The target is 5-formyltetrahydrofolate cyclo-ligase from Sporolactobacillaceae.

Target sequence: MLSKKELRKNMKRCLQEITNLDIEASKIHQQIYQQSWWQQAETVAVTVSTVNELDTTALIEAAWQSHKRVVIPKCFPEERRLDFREITRWDQVEKSFYNLHEPKLALTMSVPKKEMDLIIVPGLAFDPRGYRIGFGGGYYDRFLASCSAVKVAQAVDCQVCNQVPAESHDIAVDMIVTPSEVMKCSV

Starting nanobody (VHH), numbered sequentially: QVQLQESGGGLVQAGGSLRLSCAAAGRTFGIEYIGWFRQAPGKEREFVGTMEAEKGDTYYADSVKGRFIISRDNAKNTVYLQMNSLKPEDTAVYYCAALVTDEETDELTFYWGQGTQVTVSS

The predicted pose of the binder on its target:
Amino acid sequence: MLSKKELRKNMKRCLQEITNLDIEASKIHQQIYQQSWWQQAETVAVTVSTVNELDTTALIEAAWQSHKRVVIPKCFPEERRLDFREITRWDQVEKSFYNLHEPKLALTMSVPKKEMDLIIVPGLAFDPRGYRIGFGGGYYDRFLASCSAVKVAQAVDCQVCNQVPAESHDIAVDMIVTPSEVMKCSV
Amino acid sequence: QVQLQESGGGLVQAGGSLRLSCAAAGRTFGIEYIGWFRQAPGKEREFVGTMEAEKGDTYYADSVKGRFIISRDNAKNTVYLQMNSLKPEDTAVYYCAALVTDEETDELTFYWGQGTQVTVSS
């Protein structure tokens, strides 16, 4: 079994080698839009993607067009905590210390975890159990521990591994959506 | 495992300049980002600017763009914040921060300095 570090490196390379990651993302999004948990969600939590990730900006815009509340995370590194805040426009978003897109505190309001219906969980690699290797820091595992939202990951095929290293405190996602299928994760 | 020591704070009149230093010591391998936050009385700590360690690219909060410049001296493991055209609203405690990859856990950890006071009088 590859180390977490080697797996992260391999997955970053895999993503860079895909000819048109946006086309793969669009296929994933079309499957997401057909799901009852998307259609019924009133509040969607999602991270704004960077250039090396499957796109979430089209997903955010689709959520707005469907009159859903979109919340995106602000990181508080000292506490290893995520604070999800509503955005309704892109000018409410700014770059952070670590070059991530985060909500402007002065223009946004926190949304309680219990109000979230759906969360799109980021990661570099996933397995059929729903466990993931993230970008580091453990922020999502801490956040998801008491989160009742449906937990969904988007992934291209090369990001889905037989097994990723997982610890007892790690939280599995409920679904992994690839360009070709919606995988229900089993514990 | 990383120690950060700020220096260079003080009192300055509006329109003036000041340069802060942040010396990094200890296990500095694995620093991903190093930069600055500030905290004014009664307010939350806010991002000021950062430098990506590998390429040296810099990013700034909107409130300081064009006035503040981050640079570094790799021989001294020191990062600088040149603050120009200072305004009373720049008054705050300035903290150096580094985001470091932990080799054993692959987790990212923030390290913070003790802070240095900058006071801009009108």

All structures and binding effects described here are computed predictions, not measurements.

## Design 1

In A97Y+F110L, both changes fall in CDR3, where Ala97 contacts target Phe97 and Phe110 contacts target Pro77, Phe97 and Tyr98. Introduced into this binder, the pair is a predicted setback for binding. No reliable bound arrangement emerges, so contacts cannot explain the result. The starting design remains the incumbent, the best so far.

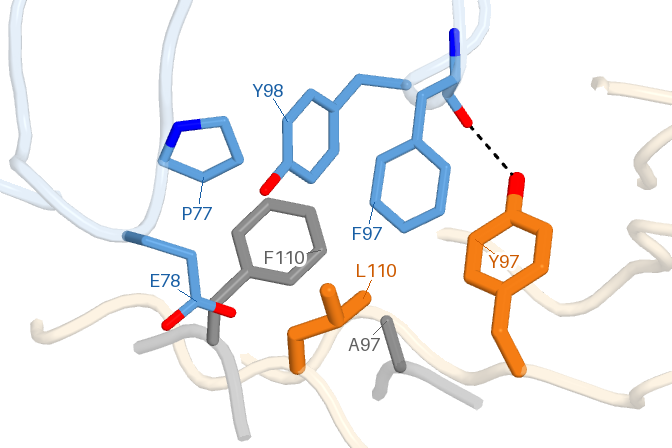
A97Y+F110L near target Pro77, Phe97 and Tyr98, with old side chains gray, new ones orange and target residues blue. The close-ups each come from a single predicted structure, whose polar contacts are dashed; the discussion ignores those that don't recur across predictions.

## Design 2

L108R replaces a CDR3 leucine that grazes target Phe135 and Gly137. Relative to the incumbent, it seems to leave predicted complex formation unaffected and is not kept. Arginine only brushes target Arg80 and Tyr98, apparently trading one marginal contact for another.

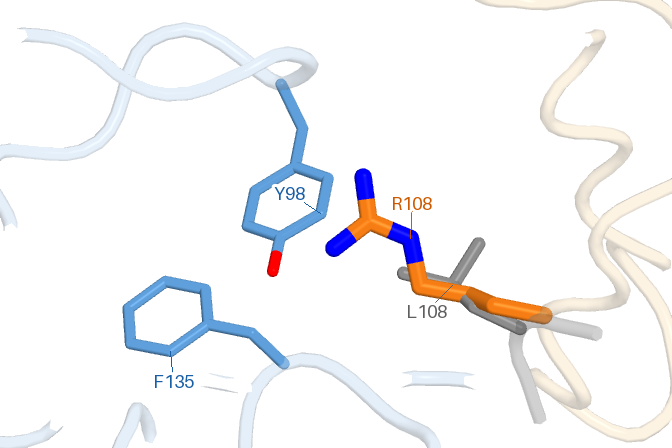
L108R near target Tyr98 and Phe135.

## Design 3

L108M changes the same leucine beside target Phe135 and Gly137. Its predicted classification is affinity-enhancing, and it becomes the incumbent. Methionine settles against target Pro77 and Tyr139, probably because its flexible, unbranched chain reaches nonpolar surface that leucine misses. Binder Tyr59 gains a hydrogen bond to target Asn99, while binder Arg45 loses its salt bridge to target Glu78.

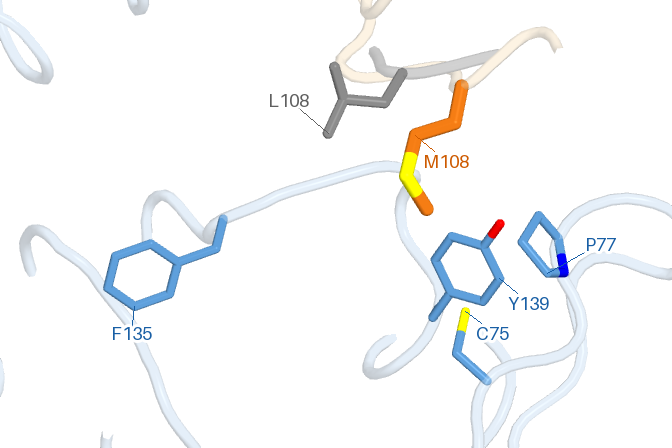
L108M near target Pro77, Phe135 and Tyr139.

## Design 4

Y33F removes the hydroxyl from a CDR1 tyrosine that lies against target Phe97, Tyr98 and Asn99 and hydrogen-bonds to the Tyr98 backbone. In this binder, the change is neutral for predicted binding and is set aside. The ring keeps its neighbors, suggesting that the hydroxyl is dispensable, although binder Met108 loses contact with target Pro77.

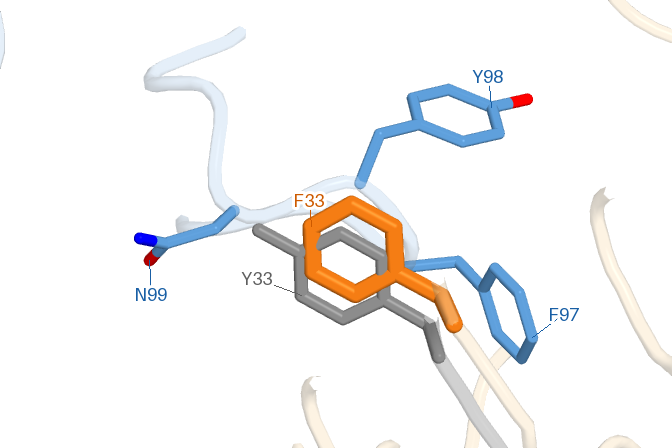
Y33F near target Phe97, Tyr98 and Asn99.

## Design 5

Y33V+I34L alters that tyrosine and the adjacent CDR1 isoleucine, which skims target Phe97. Relative to the incumbent, the pair is predicted to strongly disfavor complex formation and is dropped. The binder cannot be placed with confidence. Loss of the aromatic ring is a plausible cause, but neither change is isolated.

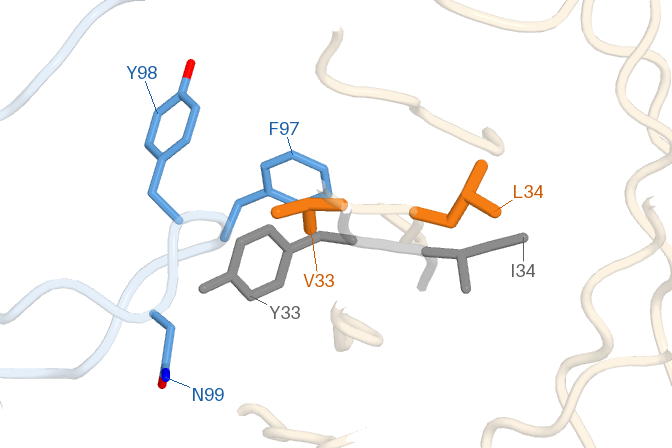
Y33V+I34L near target Phe97, Tyr98 and Asn99.

## Design 6

E107Y+F110I replaces two CDR3 residues: a glutamate salt-bridged to target Arg80, and the phenylalanine against target Pro77, Phe97 and Tyr98. The pair is predicted to be strongly affinity-enhancing and is carried forward.

Tyr107 lies against target Arg80, Gly138, Tyr139 and Arg142 and hydrogen-bonds to the Gly138 backbone, whereas Ile110 only grazes target Pro77 and Glu78. Binder Tyr59 switches its hydrogen bonding to the backbone of target Ser96, Phe97 and Asn99. The new ring's broad contact may outweigh the lost salt bridge and packing, though the changes are not separated.

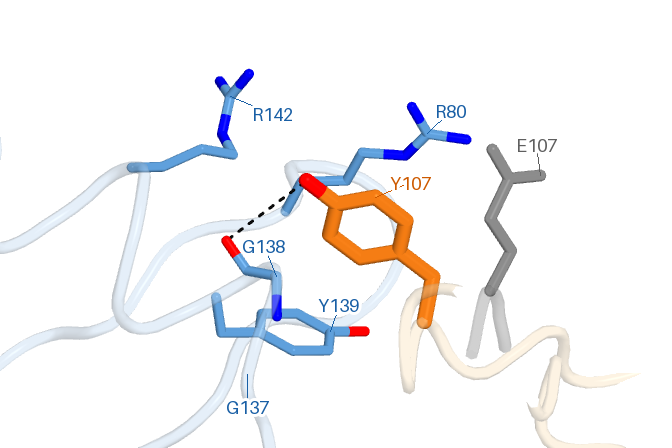
E107Y near target Arg80, Gly138, Tyr139 and Arg142.

## Design 7

Y33F+L99V+I110F changes the CDR1 tyrosine against target Phe97, Tyr98 and Asn99, a CDR3 leucine touching target Phe97 and Tyr98, and the loosely engaged binder Ile110. Relative to the incumbent, the combination seems to favor complex formation in the prediction, and all three changes are kept.

Binder Phe33 preserves the tyrosine's contacts, Val99 touches only target Phe97, and Phe110 again meets target Pro77, Phe97 and Tyr98. Restored aromatic packing could explain the gain, but no single change can be credited.

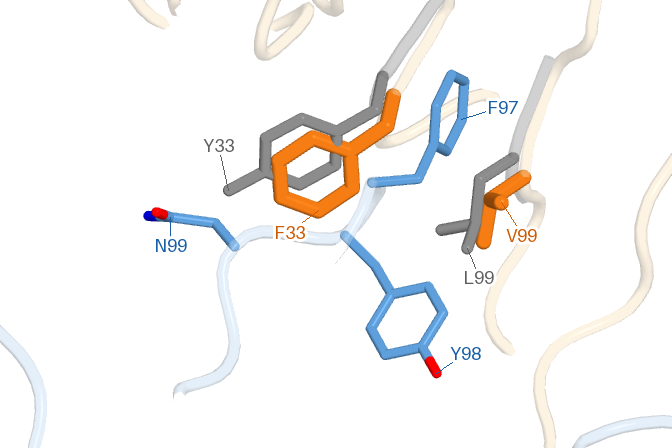
Y33F+L99V near target Phe97, Tyr98 and Asn99.

## Design 8

Y107K replaces the CDR3 ring lying against target Arg80, Gly138, Tyr139 and Arg142. It is computed to be strongly affinity-reducing and is discarded. Of these partners, lysine retains only Arg80, and binder Tyr59 loses its bonds to the target backbone. Lost ring packing and a positive charge near two target arginines probably both contribute.

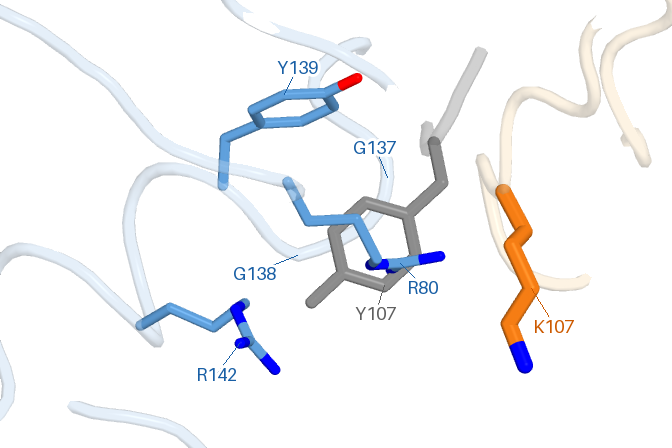
Y107K near target Arg80, Tyr139 and Arg142.

## Design 9

Y59K+Y107R changes the same ring together with CDR2 Tyr59, which touches target Lys95 and bonds to the backbone of target Ser96, Phe97 and Asn99. Introduced into this binder, the pair is a large predicted setback and is not kept. No dependable complex is modelled. Charge repulsion at binder position 107 would fit the lysine result, but remains conjecture.

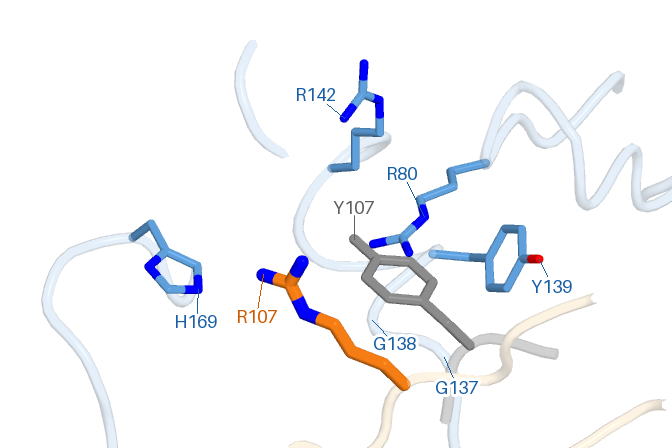
Y107R near target Arg80, Tyr139 and Arg142.

## Design 10

F33Y+Y107D+M108L alters the CDR1 ring against target Phe97, Tyr98 and Asn99, the CDR3 ring beside target Arg80 and Arg142, and the methionine against target Pro77, Tyr98 and Tyr139. Compared with the incumbent, the combination is expected to strongly disfavor complex formation and is dropped.

Binder Tyr33 keeps the same neighbors. Asp107 forms salt bridges to both target arginines, but Leu108 loses packing against target Pro77 and Tyr139, and binder Glu104 and Asp106 lose polar contacts. Complementary charge apparently cannot offset the combined losses.

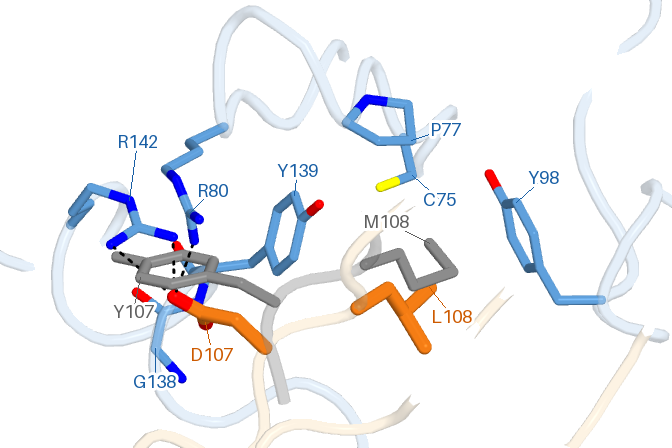
Y107D+M108L near target Pro77, Arg80, Tyr139 and Arg142.

## Design 11

T50A shortens a CDR2 threonine that touches target Phe97 and hydrogen-bonds to its backbone. The predicted classification is affinity-neutral, and threonine stays. Alanine keeps the contact without the bond, which therefore seems to add little.

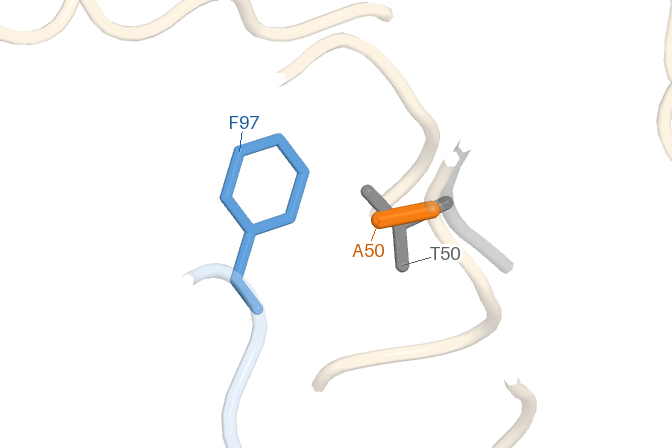
T50A near target Phe97.

## Design 12

Y107W enlarges the CDR3 ring that contacts target Arg80, Gly138, Tyr139 and Arg142. In this binder, it is a neutral change for modelled binding and is not adopted. Tryptophan still covers the first three but loses Arg142 and the bond to the Gly138 backbone. An aromatic face thus appears to matter more than the hydroxyl.

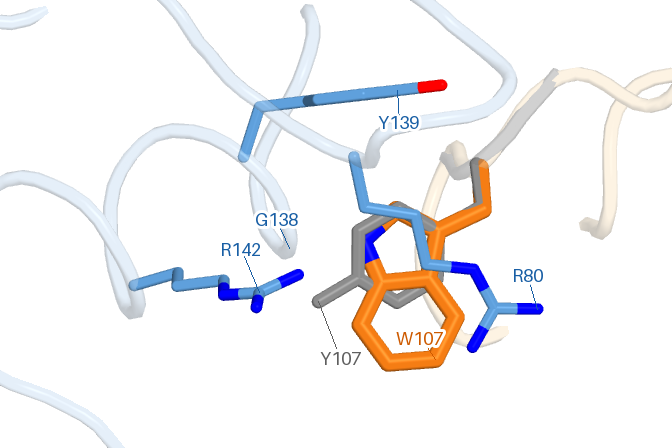
Y107W near target Arg80, Gly138, Tyr139 and Arg142.

## Design 13

Y59H+E103L+D106I changes the CDR2 tyrosine along the target's Lys95–Asn99 segment and two CDR3 acids. Glu103 touches target Lys5, while Asp106 pairs with target Arg8 and bonds to the backbone of target Phe135, Gly136 and Gly137. Relative to the incumbent, the combination seems to disfavor predicted complex formation and is discarded.

Binder His59 stays engaged and Leu103 keeps a main-chain bond to target Arg8, but Ile106 makes only glancing contact. Binder Glu104 and Thr105 also lose their bonds to target Lys4 and Gly138, respectively. Disruption of this polar network is a likely cause, although no change is isolated.

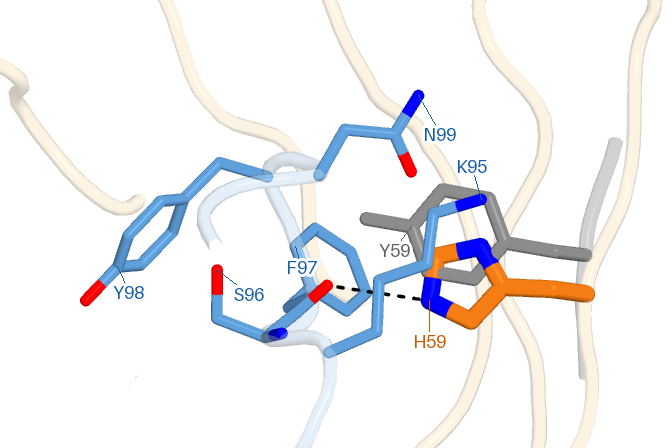
Y59H near target Lys95, Ser96 and Asn99.

## Design 14

Y59L replaces the CDR2 tyrosine bonded to the backbone of target Ser96, Phe97 and Asn99. It is predicted to be affinity-neutral, and tyrosine stays. Leucine contacts only target Lys95, suggesting that those hydrogen bonds bring little net benefit, perhaps because water can replace them.

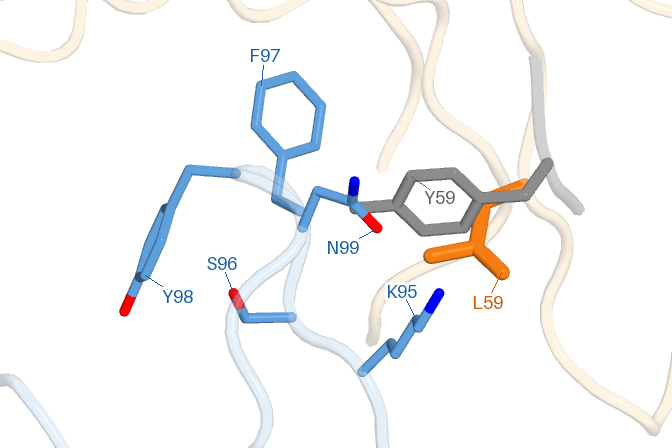
Y59L near target Lys95, Ser96, Phe97 and Asn99.

## Design 15

F33Y+M108T changes the CDR1 ring against target Phe97, Tyr98 and Asn99 and the CDR3 methionine against target Pro77, Tyr98 and Tyr139. Introduced together, they are a large setback for predicted binding and are dropped. Binder Tyr33 keeps the ring's contacts, while Thr108 hydrogen-bonds to target Tyr139 but loses the methionine's packing. Since Y33F alone is neutral in an earlier background, the short, polar threonine is the likelier cause.

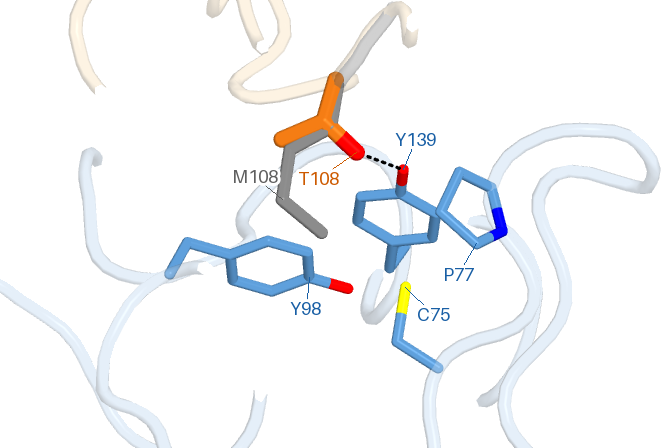
M108T near target Pro77, Tyr98 and Tyr139.

## Design 16

G56N adds a side chain at a CDR2 position with no persistent target contact. Relative to the incumbent, it seems to leave computed complex formation unaffected and is not kept. Asparagine also stays clear of the target, which presumably explains the result.

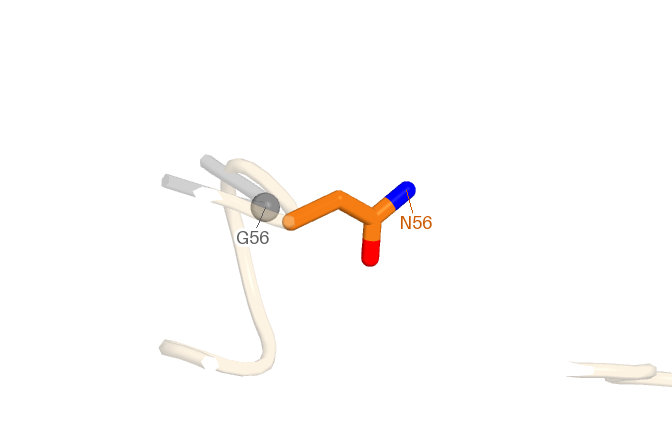
G56N, with no target residue close enough to be drawn.

## Final design and target preferences

Design 7 is the best overall and is predicted to bind far better than the start. Its net changes are Y33F+L99V+E107Y+M108M's predecessor replaced, that is, Y33F+L99V+E107Y+L108M.

Final sequence: QVQLQESGGGLVQAGGSLRLSCAAAGRTFGIEFIGWFRQAPGKEREFVGTMEAEKGDTYYADSVKGRFIISRDNAKNTVYLQMNSLKPEDTAVYYCAAVVTDEETDYMTFYWGQGTQVTVSS

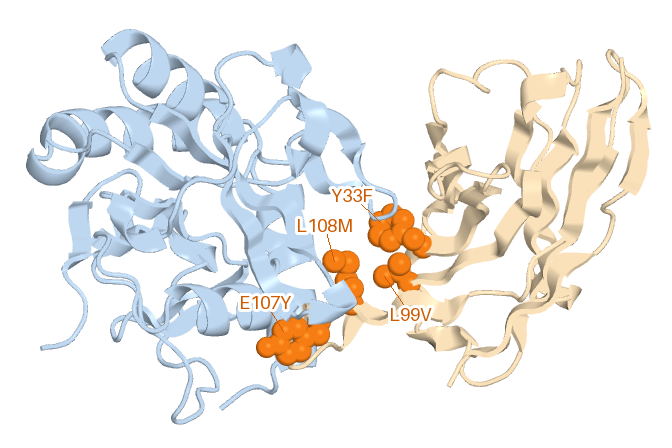
The final complex, with the target pale blue, the binder pale orange and side chains that differ from the start as orange spheres.

The predictions favor a largely nonpolar cradle for the target's Phe97–Tyr98 loop. Binder Phe33 and Phe110 contact both residues, while framework Phe37 and Phe47 join Thr50, Ala97 and Val99 around target Phe97. Binder position 33 accepts phenylalanine or tyrosine.

Near target Tyr139, they favor an aromatic residue at binder position 107, either tyrosine or tryptophan, and a long, flexible, nonpolar methionine at 108. Acidic binder residues at 104 and 106 complement target Lys4 and Arg8, with Asp106 also holding the target's glycine-rich backbone. The binder tolerates T50A, G56N and Y59L individually, without predicted gain.

The predictions argue against positive charge at binder position 107. Less certainly, because the evidence comes from combined changes, they also argue against shortening 108, making 106 nonpolar, removing the ring at 33, or pairing a bulky 97 with a smaller 110.